A nanobody against a bacterial carrier domain

A surface that mixes carboxylates with nonpolar side chains poses a chemical problem: a binder must cover the greasy parts without stripping water from charges it cannot pair. Our target, a bacterial carrier domain-containing protein, presents such a surface, built from helices and loops. The binder is a nanobody, and both chains are numbered sequentially, not by an antibody scheme. All structures and effects on binding here come from a model's assessment of the predicted interface, not from measurement.

Target sequence: MKHEQLVREFFARNAASSLPEGQDGLDVYYLDAGLIDSFGIVTMISDFESALGITFTAEDMQSYEFQTVGGLIGILDRLAASSAA

Starting nanobody: QVQLQESGGGLVQPGGSLRLSCTASESLDSFSVMGWYRQISGKERELVARIRRAGGPTDYSDSVKGRFTITRDNTKNTVYLQMNSLKRGDTAVYYCNAKLFRSGKYDKIWGQGTQVTVSS

Here is the predicted structure of the unmutated complex.
């Protein structure tokens, strides 16, 4: 996972609590857990799109993966790889 | 306090089947992951299977792939483990587990365990 640190640092800056290490942290549903609110999602999307030169699709944002820390990293990895090509 | 209640263990012959149930005291969608672990006598507790919310992947240990199936029923707040083609090496206490990250706290919740004995 190429973007795990980037995502974990984002949540460290924007949340009062830290994620568990390893797979347990990857399985966290960040909105349900209160790590970010609805306004924060908009900022999060904008920040990652700018930092990585990517664009989230509607399908990505509606996916199961977009709900969890690990799934979000996976989307970023895929989109960044496609953009570099 | 969140509670998990296992049931369905028992004595079965090799090649037989059992279905374990784990009922939670609240909605299964409170948990990021639920699963089954087992403790074979004299060994540490080991993962058997994990299930996530709808759309998420399931995981199985190599020793049970193809024989065990984990499912969930949100209307009953229950996770199931269907165990087919049981072997003597499957004899263990089986524990239900749920992982919860709520109000800034990370918790692992365990049931009391249910004994599965595979013997002829």
């Amino acid at each position: 996972m190429k973007h795990e640190q980037l995502v974990r640092e984002f949540f460290a800056r924007n949340a009062a609590s830290s994620l568990p290490e390893g797979q347990d942290g990857l399985d966290v549903y960040y909105l349900d857990a209160g790590l970010i609110d609805s306004f924060g999602i908009v900022t999060m999307i904008s920040d990652f799109e700018s930092a990585l030169g990517i664009t989230f699709t509607a399908e990505d944002m509606q996916s199961y993966e977009f709900q969890t820390v690990g799934g979000l990293i996976g989307i970023l990895d895929r989109l960044a790889a496609s953009s570099a090509a | 306090q969140v509670q998990l209640q296992e049931s369905g263990g028992g004595l079965v012959q090799p090649g037989g089947s059992l279905r374990l149930s784990c009922t939670a005291s609240e909605s299964l969608d409170s948990f990021s992951v639920m699963g089954w672990y087992r403790q074979i006598s004299g060994k540490e507790r080991e993962l058997v299977a994990r299930i996530r919310r709808a759309g998420g992947p399931t995981d199985y240990s190599d020793s049970v792939k193809g024989r065990f199936t984990i499912t969930r029923d949100n209307t009953k707040n229950t996770v199931y483990l269907q165990m087919n083609s049981l072997k003597r090496g499957d004899t263990a206490v089986y524990y239900c587990n749920a992982k919860l990250f709520r109000s800034g706290k990370y918790d692992k919740i365990w049931g009391q365990g249910t004994q599965v004995t595979v013997s002829s």

At the start, the nanobody's Arg52 and Arg53 in CDR2 form salt bridges with target Asp27 and Asp32, respectively, while Lys99 and Lys108 in CDR3 pair with target Asp24. Binder Phe101 lies against target Leu19, Val28, Ala33 and Leu35. Each round alters the template, meaning the best design so far.

Round 1 combines G55V in CDR2 with Y106F in CDR3, and predicted binding is greatly reduced. In the template, Gly55 grazes target Tyr64, while Tyr106 rests against target Pro20 and Asp24 and hydrogen-bonds to the latter. The variant cannot be placed reliably, so this round alone cannot separate the added bulk from the missing hydroxyl.

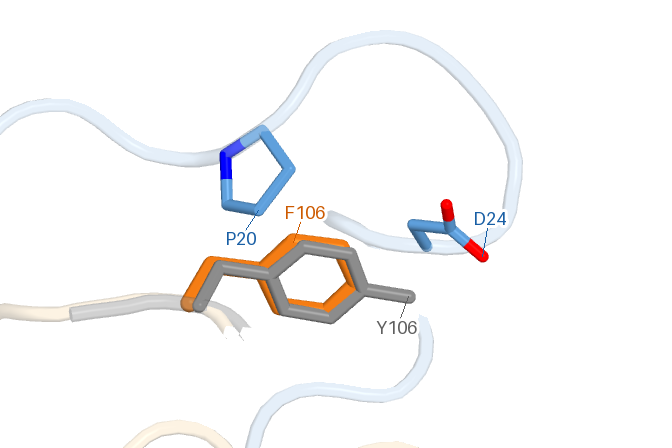
Y106F beside target Pro20 and Asp24, with the old side chain gray, the new one orange and target residues blue. Each close-up shows one of several predicted models, with close polar atoms joined by dashes; the text counts only contacts that most of the models share.

Round 2 pairs Y106F with S32N in CDR1, and predicted binding is improved. Asn32 touches target Asp27 and Tyr29, as serine did. Phe106 stays against Pro20 and Asp24 without the hydrogen bond, so that bond appears dispensable, and suspicion for round 1 shifts to Val55. Neither substitution can claim the gain alone. Both enter the template.

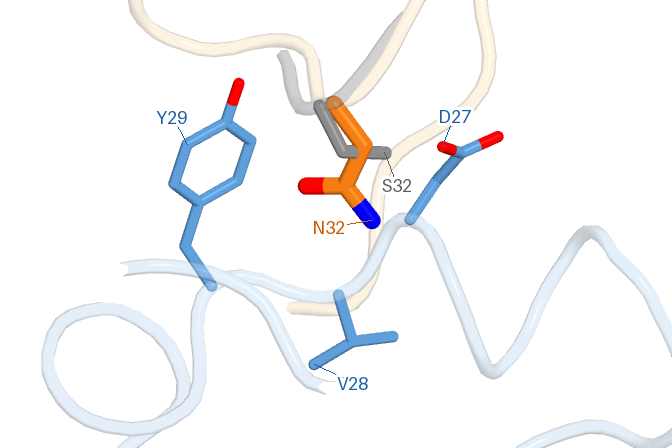
S32N with target Asp27, Val28 and Tyr29.

Round 3 makes F101M in CDR3, and predicted affinity is higher. Phe101 in this template contacts target Pro20, Val28, Ala33 and Leu35. Methionine gives up Leu35 and keeps the rest, while binder Gly104 gains a backbone-to-backbone hydrogen bond with Ala33. A flexible, nonpolar side chain may let the loop settle better than a rigid ring does. Met101 is carried forward.

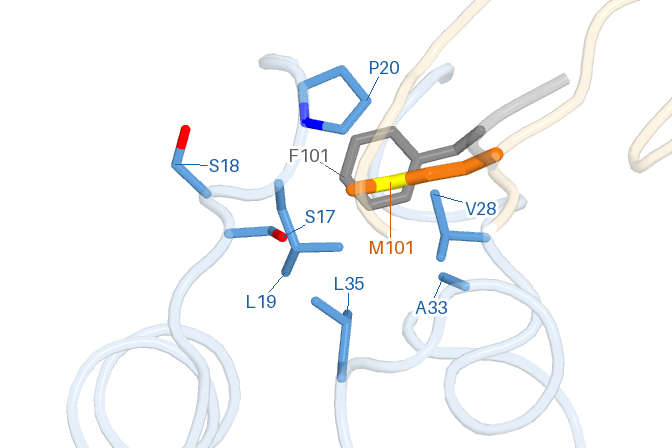
F101M among target Pro20, Val28, Ala33 and Leu35.

Round 4 tests P57D in CDR2, which ranks far worse. Proline brushes target Tyr64, whereas aspartate finds no lasting partner. A new backbone hydrogen bond between binder Ser103 and target Asp32 does not compensate. Losing proline's rigidity or bringing negative charge toward an acidic surface could be responsible. The template stands.

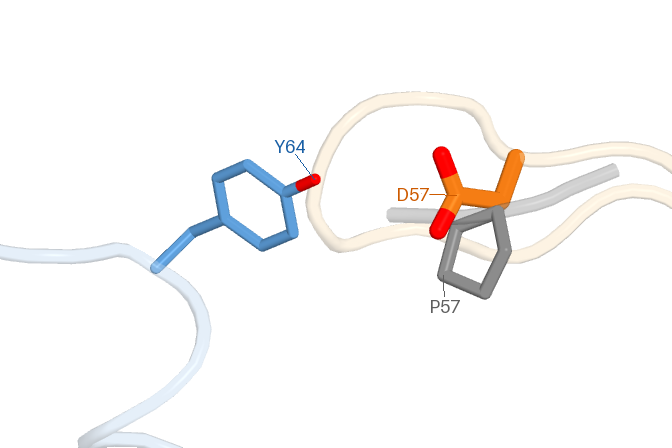
P57D near target Tyr64.

With G55D and K108S in round 5, predicted binding is much weaker, and neither is kept. Lys108 loses the charge it used to pair with target Asp24, and a carboxylate appears at position 55, near Tyr64. Both shifts make the binder more negative, a plausible handicap here, but there is no trustworthy complex to inspect.

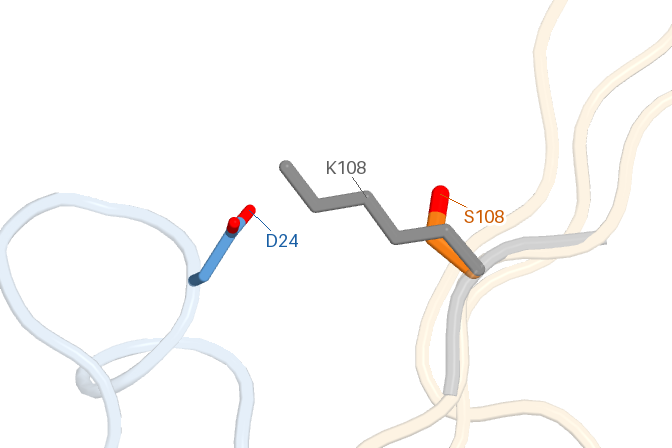
K108S by target Asp24, with the variant laid onto the earlier pose.

Round 6 brings N32K and M101E, and predicted affinity is far lower. Asn32 had met target Asp27 and Tyr29, and Met101 had covered Pro20, Val28 and Ala33. The new binding geometry is uncertain. Burying glutamate against nonpolar residues would be costly, though lysine may also contribute. Both are dropped.

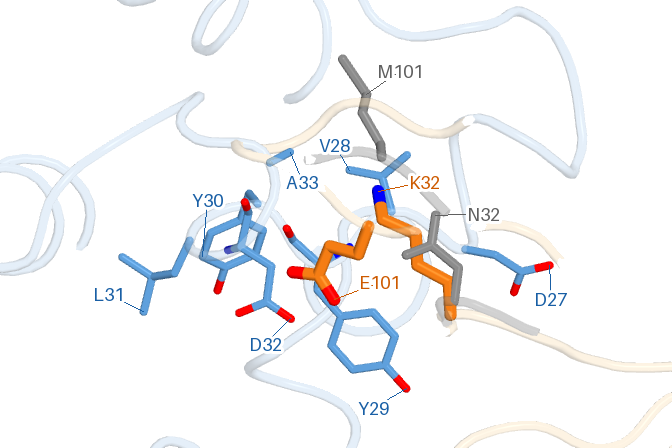
M101E and N32K near target Asp27, Val28, Tyr29 and Ala33, overlaid on the earlier pose.

In round 7, the R53I variant is predicted to bind far more weakly. Arginine does double duty, lying along target Tyr29 and forming a salt bridge with Asp32. Short, branched isoleucine cannot supply that charge, and no convincing placement emerges. Arg53 stays.

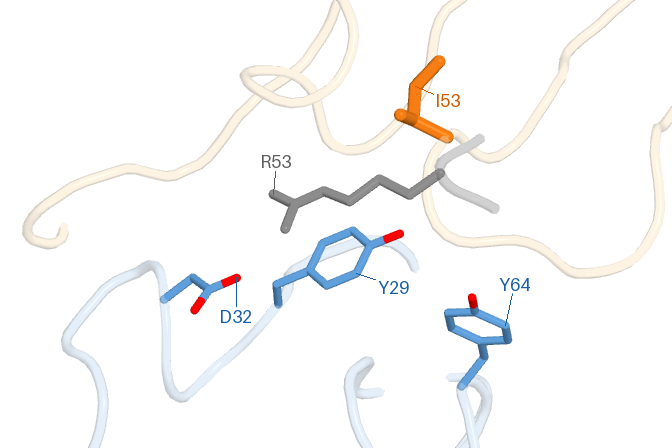
R53I with target Tyr29, Asp32 and Tyr64.

Round 8 tries G56L in CDR2, and predicted binding is essentially unchanged. Where glycine scarcely reached target Tyr64, leucine contacts both it and Glu65. Binder Ala54 also meets Tyr64, and the Gly104 backbone hydrogen-bonds to target Ser17, but Asn32 loses touch with Tyr29. Gains and losses may cancel, and the template keeps its glycine.

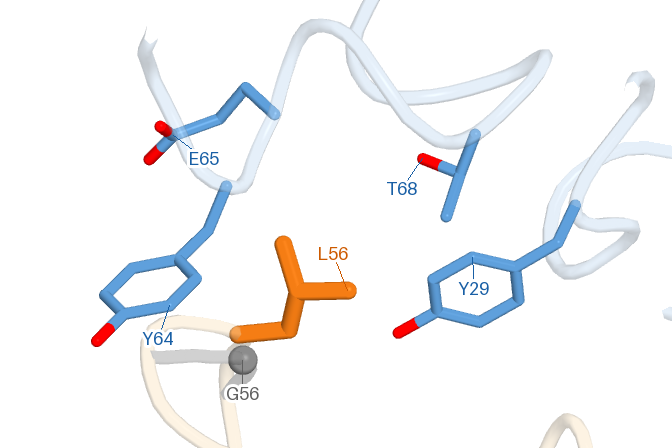
G56L with target Tyr29, Tyr64, Glu65 and Thr68.

Round 9 joins G55L to M101Y, and the design ranks far worse. Leu55 only skims target Tyr64, as glycine did, although Pro57 now rests on it. Tyr101 keeps methionine's partners, adds target Leu19 and Leu35, and hydrogen-bonds to Ser17 and the backbone of Ser18. However, binder Ser103 and Gly104 lose their backbone hydrogen bonds to Ala33. Richer side-chain contact may come at the expense of the loop's fit, though Leu55 could share the blame. Neither is adopted.

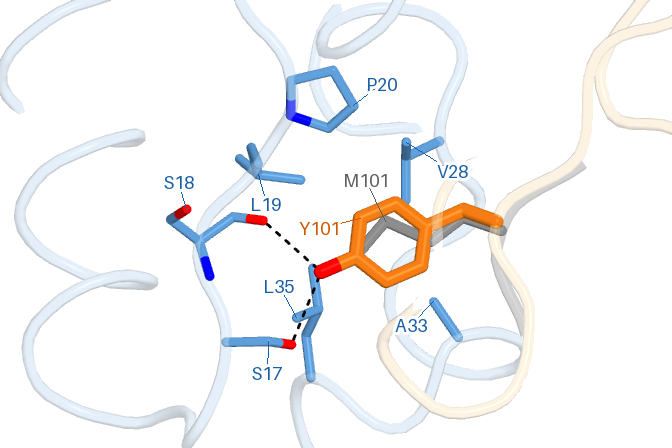
M101Y among target Ser17, Ser18, Leu19, Pro20, Val28, Ala33 and Leu35.

Round 10 combines P57T with M101Y, and predicted binding is sharply reduced. The substitutions replace the proline near target Tyr64 and the methionine over Pro20, Val28 and Ala33, and the resulting complex is too uncertain to read. Both positions have figured in earlier setbacks, so either could be the cause. The template is retained.

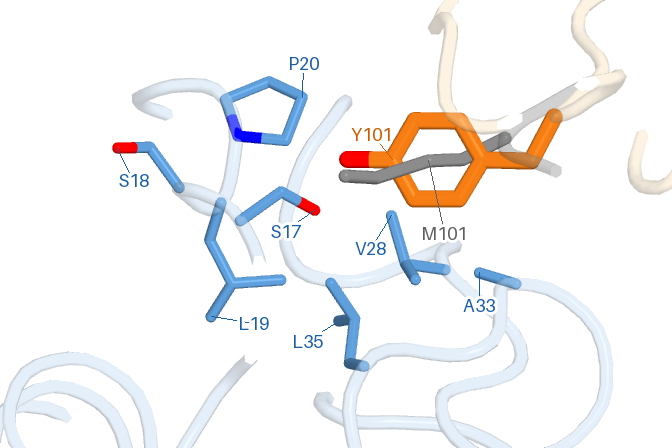
M101Y with target Pro20, Val28, Ala33 and neighboring residues.

Round 11 makes V33I in the binder's CDR1, and predicted affinity is much lower. Valine and isoleucine alike make only glancing contact with target Asp27, so the contacts do not explain the loss. Val33 remains.

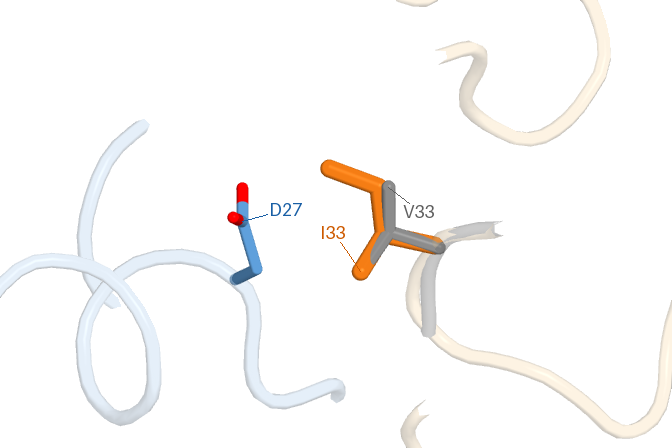
V33I near target Asp27.

For S103E with F106N in round 12, predicted binding is far weaker. In the template, the Ser103 backbone bonds to target Ala33 and Phe106 covers Pro20 and Asp24. The variant has no dependable docking position. Added negative charge and the loss of a broad nonpolar face are both reasonable explanations, and both substitutions are discarded.

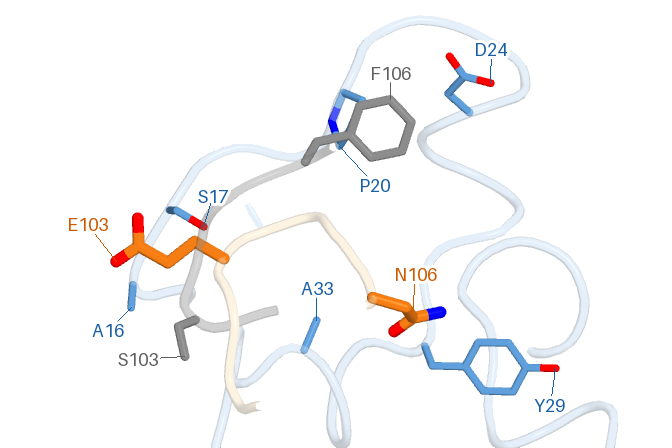
S103E and F106N with target Pro20, Asp24, Ala33 and nearby residues.

Round 13 introduces N32W and R53N, which together rank far worse. The nanobody sits differently on the target. Trp32 meets Val28, Tyr29, Asp32 and Ala33, leaving behind asparagine's contact with Asp27. Asn53 holds no stable contact, so the salt bridge to Asp32 is gone. Tryptophan's wider footprint apparently cannot rescue this arrangement, and the template stands.

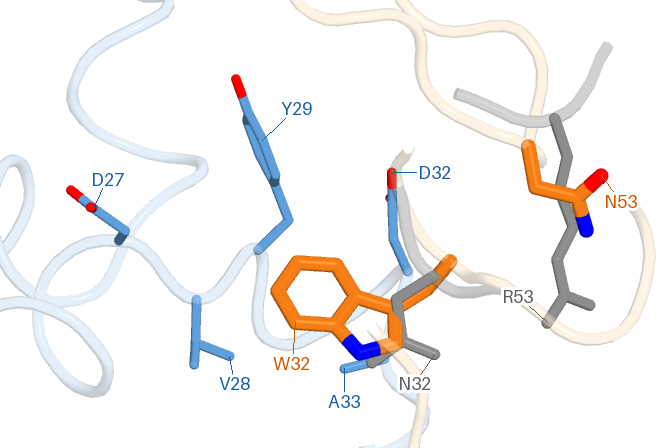
N32W and R53N with target Asp27, Tyr29, Asp32 and Ala33, the old binder laid onto the new pose.

In round 14, R53E greatly lowers predicted affinity. Arginine's contacts with target Tyr29 and Asp32 give way to an ill-defined complex. Glutamate would be expected to repel the very carboxylate that arginine pairs with, and it is rejected.

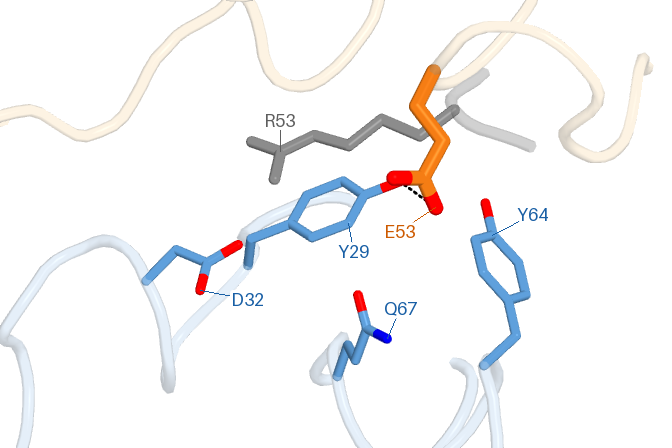
R53E with target Tyr29, Asp32, Tyr64 and Gln67.

Round 15 tests F106P, and the variant is predicted to bind much more weakly. Proline removes the aromatic ring from target Pro20 and Asp24 and constrains the CDR3 backbone. Either effect could matter, and the model offers no reliable structure to decide between them. Phe106 stays.

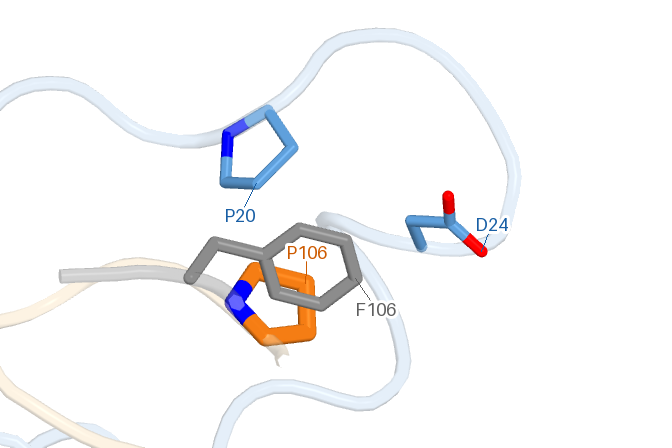
F106P beside target Pro20 and Asp24.

Round 16 combines R53M and G55F, and predicted binding is far weaker. Methionine might still lie along target Tyr29 but cannot form arginine's salt bridge with Asp32, while phenylalanine adds bulk where glycine grazed Tyr64. The binder's position is unresolved, so their effects cannot be separated. Neither is kept.

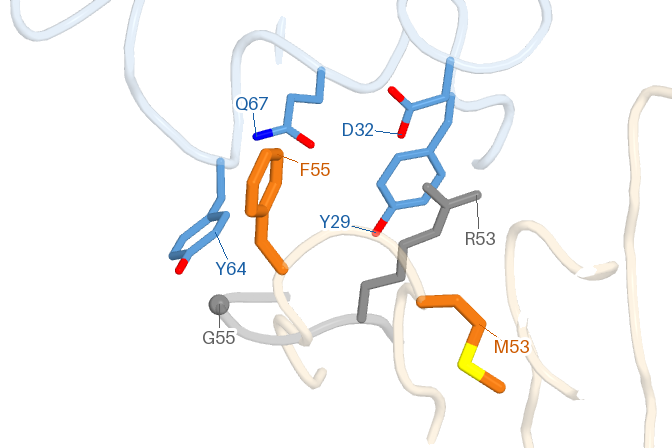
R53M and G55F with target Tyr29, Asp32, Tyr64 and Gln67.

The best design overall is the template from round 3, carrying S32N, F101M and Y106F. It ranks far better than the start, and its interface is predicted with confidence.

Final nanobody: QVQLQESGGGLVQPGGSLRLSCTASESLDSFNVMGWYRQISGKERELVARIRRAGGPTDYSDSVKGRFTITRDNTKNTVYLQMNSLKRGDTAVYYCNAKLMRSGKFDKIWGQGTQVTVSS

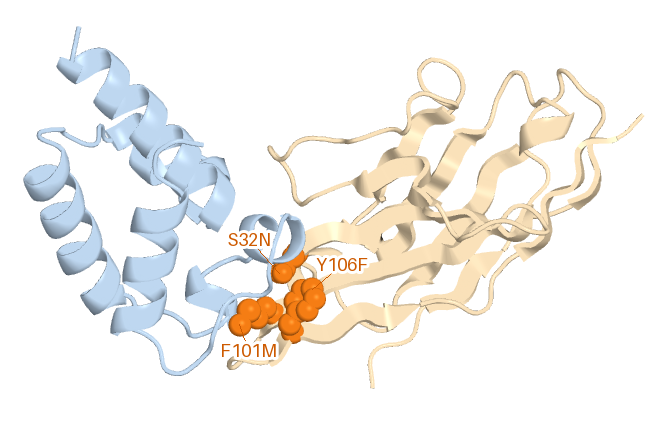
The final complex, with the target pale blue, the binder pale orange and side chains changed from the start as orange spheres.

The predictions favor a binder that meets this target's aspartates with positive charge. The evidence is strongest for Arg53, against target Asp32 and Tyr29, since every replacement tried ranks far worse. Arg52 pairs with target Asp27, and Lys99 and Lys108 with Asp24, though none of these is tested alone. Binder position 101 favors flexible, nonpolar methionine over target Pro20, Val28 and Ala33, with the backbone of Ser103 and Gly104 bonded to Ala33. Position 106 suits an aromatic ring against Pro20 and Asp24, and position 32 a modest polar side chain beside Asp27 and Tyr29.

The predictions argue against adding acidic residues at this interface, enlarging binder Val33 or replacing Pro57. Gly55 also seems best left alone, although it is only ever changed alongside another residue. Extra contacts, as with Leu56 or Tyr101, are not in themselves a sign of tighter predicted binding.